# Side-chain changes in a minibinder against glutamyl-tRNA amidotransferase

The site on this bacterial glutamyl-tRNA amidotransferase posed a problem of mixed chemistry: nonpolar side chains, which favor burial, lay among charged ones, which need water or a polar partner. A minibinder faced this largely helical surface with its first helix.

Target sequence: MDINNKLNEDMVTAAKAKDKIRLSAIRMLKTALHNKEIELMRPLNETETMQILSVLVKQRKDSIEQFAKGGRTDLVEKEEAELKILQEFMPAQMSDEDVEVLIKKVIADMGAVSIKDMGKVMKVLMPQITGKADGKAAGEKVKALLSQ

Starting binder: NAEADYILRKMYYGVKKIKKQVENLKFDVEFEIIDLQDALGDGGDSDLELAIAKKRAIVKVYAKIIAILESIMDILQNEEVKDAFRKAYGEFKN

The two are predicted to dock like this:
């Protein structure tokens, strides 16, 4: 399902339920996606969408840490509720095992045999894991497997 | 005609930006309605009921403005309109 359609449907549902925290989180995500679309003057692809969502999630986690240090438990609770709602739009996170299986499949499908192939492997791999796994950690696994 | 296409995209996304700003104004009023409904509870306060009704009227006006902006965006995506612009713009490019 297109994320924009899901966001619109969830916004209507949240408005009927008078769920201000959910409305705020959805509005935040829609605004970030819209601003990027305006900047690019074209629709976002799935990778760009997931990157924006990941940034918003990280910002909420950073805010939670800062508000907790300041003893502001009221703000922590608000940010945590928004974080959970944003995470509902993220794909299921891949386990380390799932990532390794995917990496091995990509390497095998491309016939990659050495570290010189890492760029080609990463180019194919990254679109499949964006929003689902840590790209840096995946890169380390690719490097390790191509160095065997 | 890369230049004409860029201008058309700029017009489209310019209107889309305005539409989003009106949508944000509409959401702000909708949030105010939620707050008034919470204050009203089960009813019985005619001043709060009137305030809610007034804000609902404002939301309806914003919804109409949004619909007009969507119609403008549809015009800017119409292939016959785009082709006519590409042709007219190309005549001035010399």
């Amino acid at each position: 399902m297109d994320i924009n359609n899901k966001l619109n449907e969830d916004m209507v549902t949240a408005a009927k339920a008078k769920d201000k925290i959910r409305l705020s989180a959805i509005r935040m995500l829609k605004t970030a996606l819209h601003n990027k679309e305006i900047e690019l003057m074209r629709p976002l692809n799935e990778t760009e969408t997931m990157q924006i969502l990941s940034v918003l999630v990280k910002q909420r986690k950073d805010s939670i840490e800062q508000f907790a240090k300041g003893g502001r438990t009221d703000l922590v609770e608000k940010e945590e509720a928004e974080l959970k709602i944003l995470q509902e739009f993220m794909p299921a996170q891949m386990s380390d095992e799932d990532v390794e299986v995917l990496i091995k499949k990509v390497i095998a499908d491309m016939g990659a045999v050495s570290i010189k192939d890492m760029g080609k492997v990463m180019k194919v791999l990254m679109p499949q894991i964006t929003g689902k796994a840590d790209g840096k950690a995946a890169g380390e696994k690719v490097k390790a497997l191509l160095s065997q | 005609n890369a230049e004409a296409d860029y201008i058309l995209r700029k017009m489209y996304y310019g209107v889309k930006k305005i539409k989003k700003q009106v949508e944000n104004l509409k959401f702000d009023v909708e949030f105010e309605i939620i707050d008034l409904q919470d204050a009203l509870g089960d009813g019985g306060d005619s001043d709060l009921e009137l305030a809610i009704a007034k804000k609902r009227a404002i939301v309806k006006v914003y919804a109409k403005i949004i619909a007009i902006l969507e119609s403008i965006m549809d015009i800017l995506q119409n292939e016959e309109v785009k082709d006519a612009f590409r042709k007219a713009y190309g005549e001035f490019k010399n």

All structures and effects on binding were computed, so they are plausible estimates rather than measurements. Each trial modified the reference, meaning the best design so far, initially the starting binder.

## Trial 1: tyrosine 13 to isoleucine, phenylalanine 27 to tyrosine

With these changes applied, predicted binding was greatly reduced. Binder Tyr13 had rested against target Glu37, Ile38, Met41 and Arg42, and binder Phe27 against target Met11 and Arg27. The variant could not be placed reliably. Losing a broad ring, burying a new hydroxyl, or both may have been responsible.

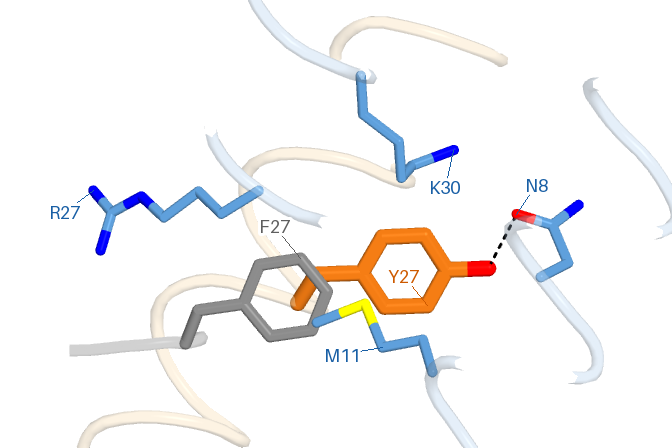
Phenylalanine 27 to tyrosine, with the old side chain gray, the new one orange and target residues, including Met11 and Arg27, blue. These views use one predicted model apiece and draw its polar contacts as dashes; the discussion ignores those that don't recur across predictions.

## Trial 2: tyrosine 13 to glutamine, aspartate 35 to glutamate

The predicted consequence of this pair was much worse binding, with no dependable pose. Glutamine probably covered less surface than binder Tyr13, while the longer glutamate may have disturbed the salt bridge from binder Asp35 to target Lys20.

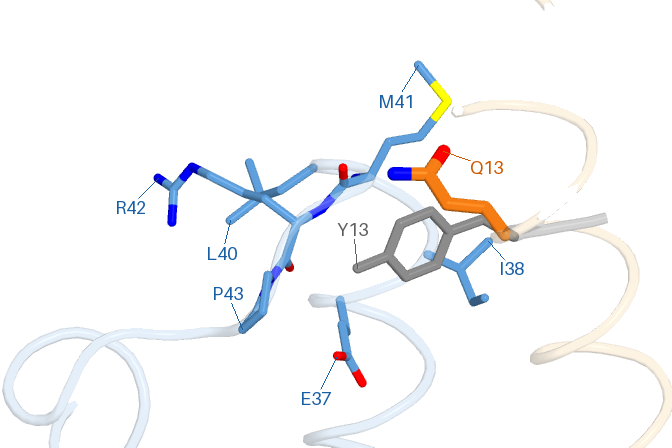
Tyrosine 13 to glutamine, superimposed on the reference pose beside target Glu37, Ile38, Met41 and Arg42.

## Trial 3: lysine 17 to glutamine, isoleucine 34 to aspartate

With the reference as baseline, these changes sharply lowered computed affinity. Binder Lys17 had touched target Ile38, and binder Ile34 target Lys18 and Lys20. The new arrangement was uncertain, but aspartate, despite its complementary charge, may have been a poor substitute against the lysines' hydrocarbon stems.

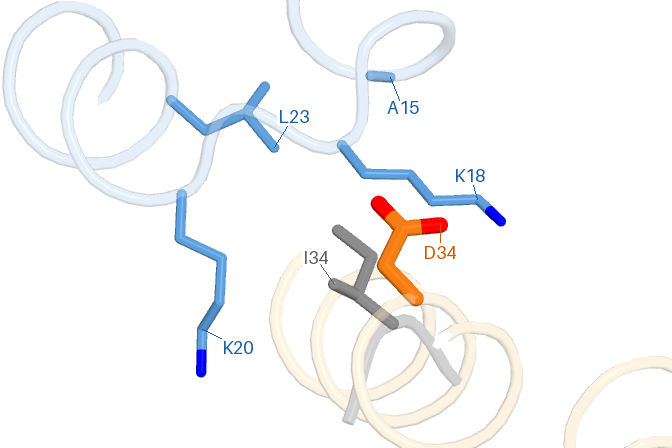
Isoleucine 34 to aspartate, superimposed on the reference pose near target Lys18 and Lys20.

## Trial 4: tyrosine 13 to histidine, lysine 20 to asparagine

Compared with the reference, this variant showed a loss of predicted affinity and lacked a trustworthy pose. Binder Lys20 had lain against target His34, near the like charge of target Lys30. Any relief from removing that repulsion was perhaps outweighed by the smaller, more polar ring at position 13.

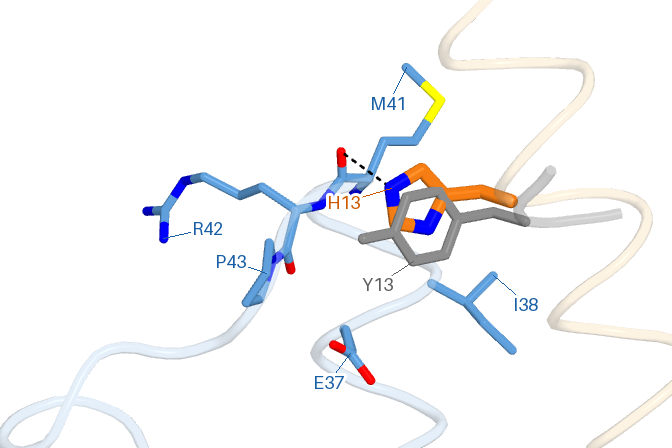
Tyrosine 13 to histidine, with target Glu37, Ile38, Met41 and Arg42.

## Trial 5: lysine 17 to leucine

With lysine 17 changed to leucine, modelled binding was reduced. The lysine had contacted target Ile38, and branched leucine may have fitted less readily than a flexible chain, although the complex was too uncertain to show this.

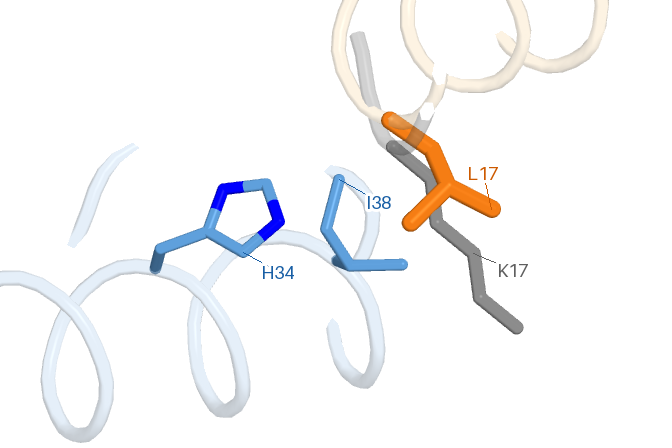
Lysine 17 to leucine, with target His34 and Ile38.

## Trial 6: phenylalanine 31 to methionine, isoleucine 34 to tyrosine

For this pair, the expected consequence was weaker binding. Binder Phe31 had met target Lys20 and Leu23, and binder Ile34 target Lys18 and Lys20. No reliable pose emerged; altered shape at either position could have spoiled the fit.

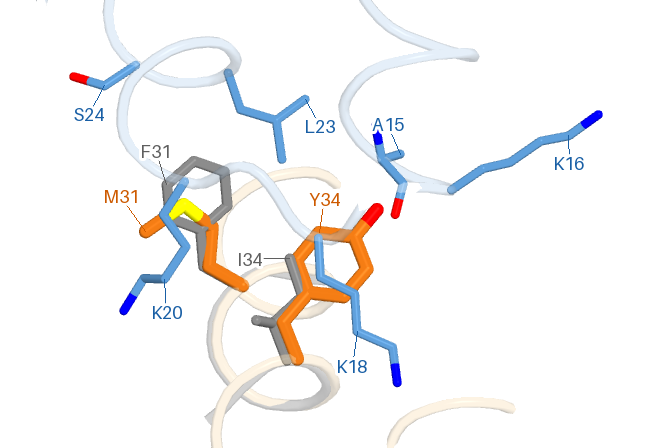
Phenylalanine 31 to methionine and isoleucine 34 to tyrosine, overlaid on the reference pose near target Lys18, Lys20 and Leu23.

## Trial 7: phenylalanine 31 to tyrosine

Against the reference, still the starting binder, phenylalanine 31 to tyrosine lowered predicted affinity and left the pose in doubt. The only addition was a hydroxyl, suggesting that the surface formed by target Lys20 and Leu23 preferred a nonpolar ring.

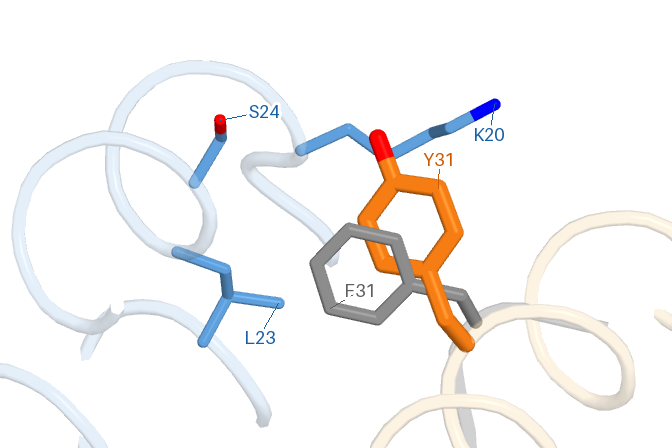
Phenylalanine 31 to tyrosine, with target Lys20, Leu23 and Ser24.

## Trial 8: lysine 20 to leucine, phenylalanine 27 to tryptophan

The binder carrying both changes showed a large gain in predicted affinity and became the reference. Binder Leu20 kept the contact with target His34 without placing a positive charge near target Lys30. Binder Trp27 reached target Leu23 as well as Met11 and Arg27. Elsewhere, binder Asn24 gained a hydrogen bond to target Arg27, and binder Phe31 touched target Ser24. Relieved repulsion or added packing could each have contributed.

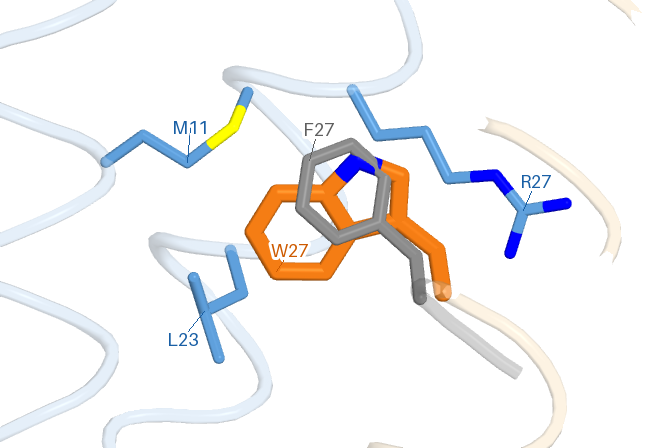
Phenylalanine 27 to tryptophan, with target Met11, Leu23 and Arg27.

## Trial 9: arginine 9 to valine, glutamine 37 to tyrosine

With these changes applied, predicted binding was roughly maintained, and neither was kept. Binder Val9 still touched target Met41 but lost arginine's hydrogen bond to its backbone. Binder Tyr37, like glutamine, lay against target Lys18.

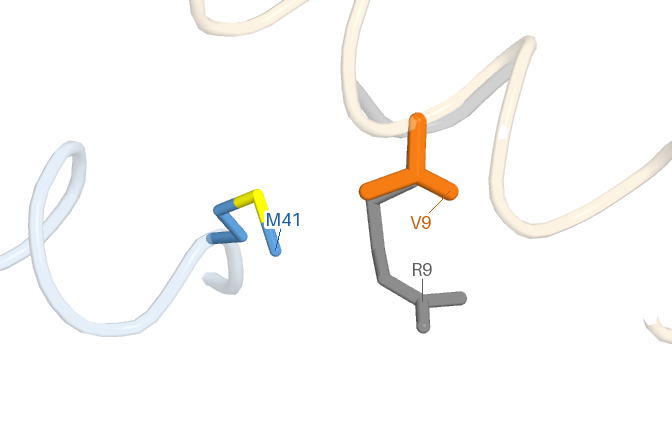
Arginine 9 to valine, with target Met41.

## Trial 10: lysine 10 to valine, tyrosine 13 to methionine

The computed consequence of this pair was far weaker binding, without a credible pose. Binder Lys10 had only grazed target Met41, so losing the broad packing of binder Tyr13 was the likelier cause, though it was not isolated.

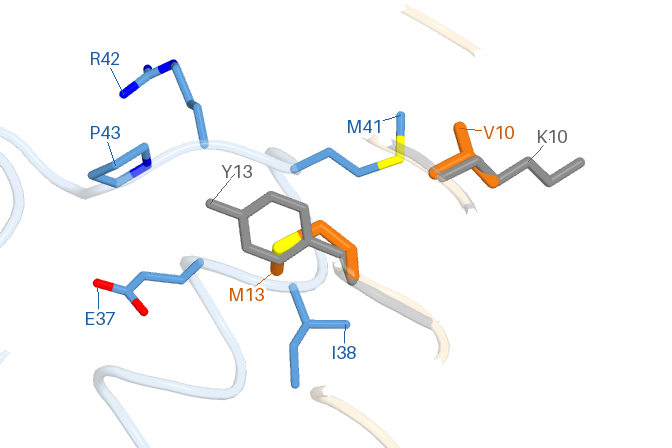
Lysine 10 to valine and tyrosine 13 to methionine, overlaid on the reference pose near target Glu37, Ile38, Met41 and Arg42.

## Trial 11: arginine 9 to valine, lysine 10 to tyrosine

These changes kept predicted affinity near baseline, and the reference stood. Both new side chains rested on target Met41, tyrosine more fully than lysine had, while arginine's hydrogen bond was again lost. This part of the interface appeared tolerant.

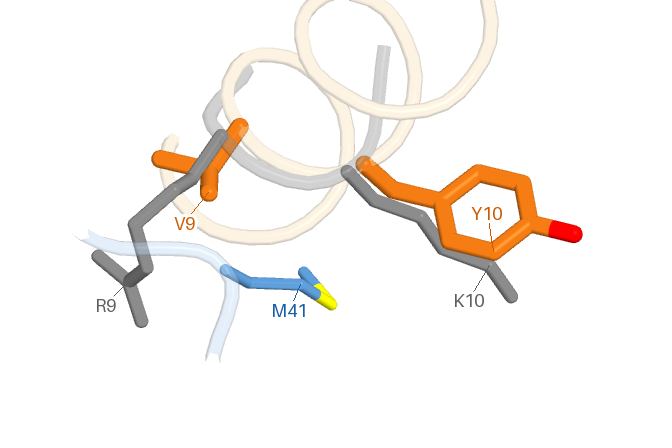
Arginine 9 to valine and lysine 10 to tyrosine, with target Met41.

## Trial 12: leucine 20 to phenylalanine, aspartate 83 to asparagine

Compared with the reference, this variant showed a gain in modelled affinity, and both changes were carried forward. Where leucine had touched only target His34, binder Phe20 also reached target Lys30 and Thr31, plausibly the source of the gain. Binder residue 83, on the third helix, made no lasting target contact in either form, although an indirect effect remained possible. Binder Lys16 lost contact with target Ile38, and binder Phe31 with target Ser24.

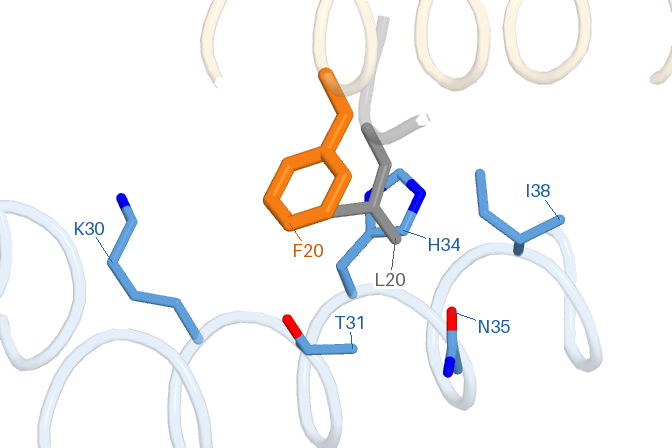
Leucine 20 to phenylalanine, with target Lys30, Thr31 and His34.

## Trial 13: tryptophan 27 to isoleucine

With tryptophan 27 changed to isoleucine, expected binding was about the same, so tryptophan stayed. In this reference it contacted target Met11 and Ala15, whereas isoleucine contacted Met11 and Arg27. The extra bulk apparently offered little.

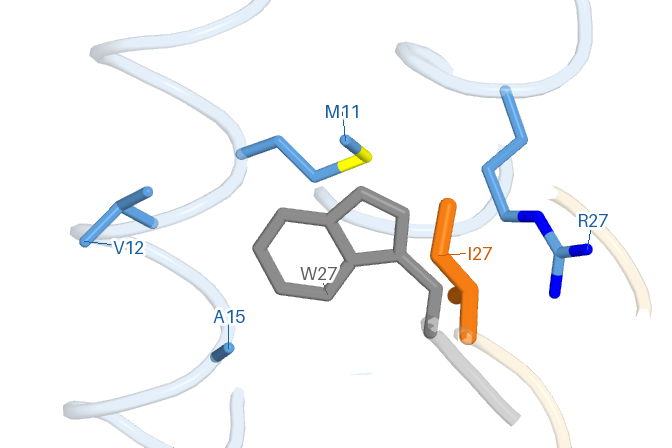
Tryptophan 27 to isoleucine, with target Met11, Ala15 and Arg27.

## Trial 14: aspartate 28 to tyrosine

The predicted result of aspartate 28 to tyrosine was poorer binding. The aspartate had formed a salt bridge with target Arg27, whereas tyrosine found no stable partner, suggesting that the charge pair mattered.

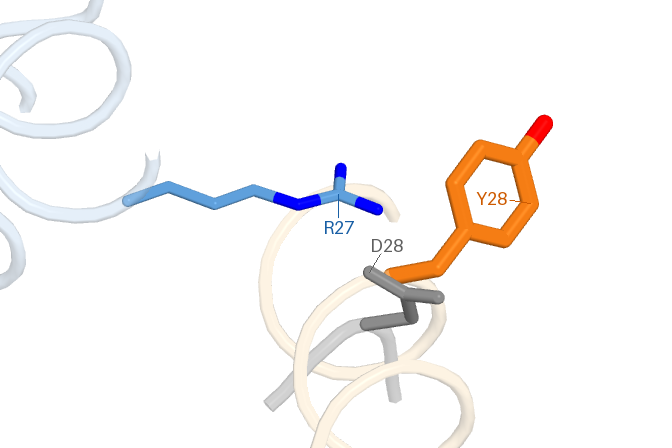
Aspartate 28 to tyrosine, with target Arg27.

## Trial 15: phenylalanine 20 to tyrosine, asparagine 24 to tyrosine

These changes left computed affinity near that of the reference and were not adopted. Binder Tyr20 kept target His34 but exchanged Lys30 and Thr31 for Ile38 and Glu37, hydrogen bonding to the latter. Binder Asn24 had only brushed target Arg27; its replacement met target Thr31 and hydrogen bonded to His34. Binder Trp27 gained contact with target Lys30, while binder Tyr13 lost target Ile38. Gains and losses may have cancelled.

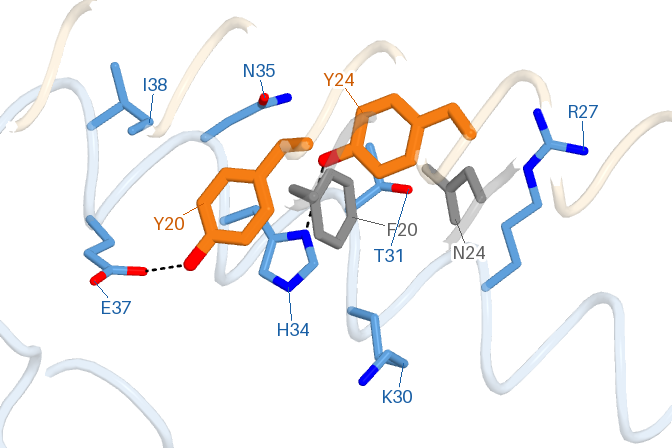
Phenylalanine 20 to tyrosine and asparagine 24 to tyrosine, with target Thr31, His34, Glu37 and Ile38.

## Trial 16: tryptophan 27 to phenylalanine

The binder carrying tryptophan 27 to phenylalanine showed higher predicted affinity and became the reference. The smaller ring retained target Met11 and Ala15 and added Leu23 and Arg27, apparently fitting more snugly. This suggested that the gain in trial 8 owed more to position 20, although the backgrounds differed.

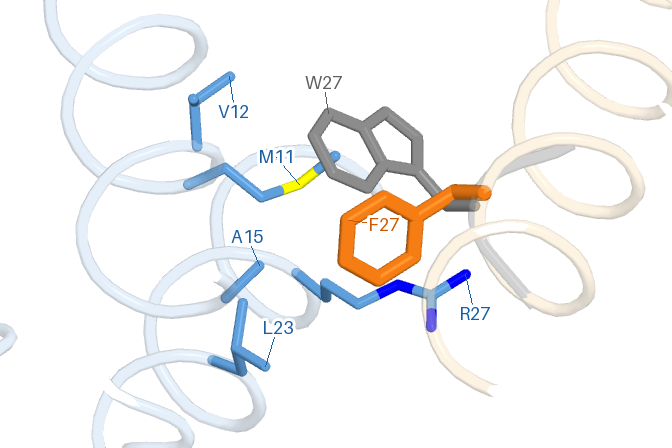
Tryptophan 27 to phenylalanine, with target Met11, Ala15, Leu23 and Arg27.

## Trial 17: lysine 17 to arginine

With lysine 17 changed to arginine, modelled binding was essentially maintained, and lysine was retained. Both lay against target Ile38. Given the result with leucine, a long, flexible, positive side chain seemed to suit this position.

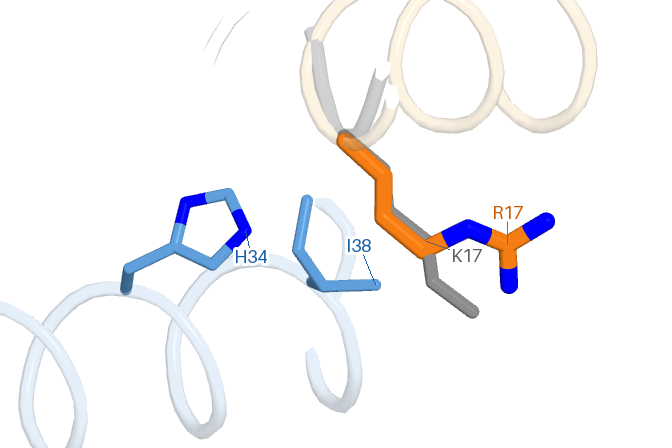
Lysine 17 to arginine, with target His34 and Ile38.

## Trial 18: phenylalanine 27 to aspartate, phenylalanine 31 to glutamine

The predicted consequence of these changes was much weaker binding. Binder Asp27 kept only target Met11, losing Ala15, Leu23 and Arg27. Binder Gln31 lost target Ala15 and scarcely reached Lys20 and Leu23. The salt bridge from binder Asp35 moved from target Lys18 to Lys20. Smaller polar side chains presumably could not cover this nonpolar patch.

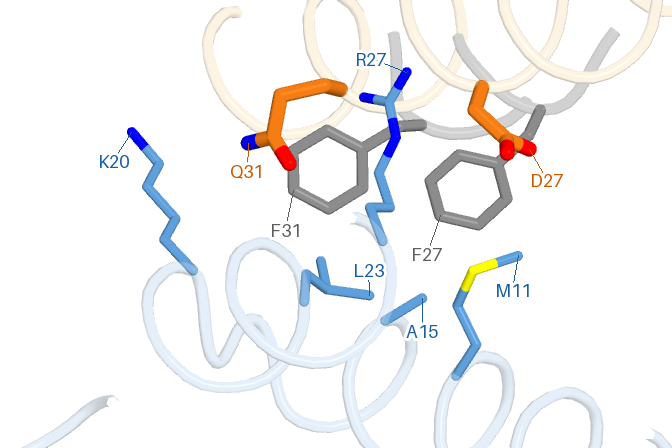
Phenylalanine 27 to aspartate and phenylalanine 31 to glutamine, with target Met11, Ala15, Lys20, Leu23 and Arg27.

## The resulting design

The best design came from trial 16 and was predicted to bind far better than the start, with a confidently modelled interface. Its net changes were lysine 20 to phenylalanine and aspartate 83 to asparagine.

Final binder: NAEADYILRKMYYGVKKIKFQVENLKFDVEFEIIDLQDALGDGGDSDLELAIAKKRAIVKVYAKIIAILESIMDILQNEEVKNAFRKAYGEFKN

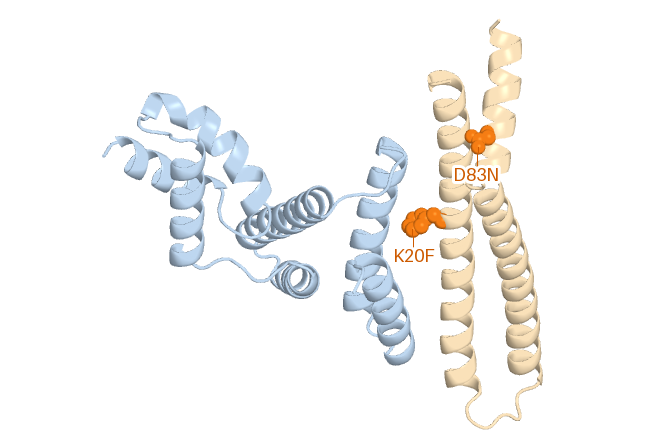
The final complex, with the target pale blue, the binder pale orange and side chains differing from the start as orange spheres.

## What the predictions favored

The predictions favored four aromatic side chains along the binder's first helix. Tyr13 covered target Glu37, Ile38, Met41 and Arg42; Phe20 met target Thr31 and His34; and Phe27 and Phe31 shared the patch around target Met11, Ala15 and Leu23. Binder Tyr6, Lys17 and Ile34 extended the packing, with arginine also acceptable at 17. Salt bridges flanked it, joining binder Lys16 to target Glu37, binder Asp28 to target Arg27, and binder Asp35 and Asp38 to target Lys18.

They disfavored small polar residues at binder positions 27 and 31 together, a hydroxyl on ring 31, leucine at 17, tyrosine in place of the acid at 28 and, probably, positive charge near target Lys30. Every variant replacing binder Tyr13 or Ile34 also fared worse, though each carried a second change. The substitutions at binder positions 9, 10 and 37 that left Tyr13 intact were tolerated but brought no predicted gain.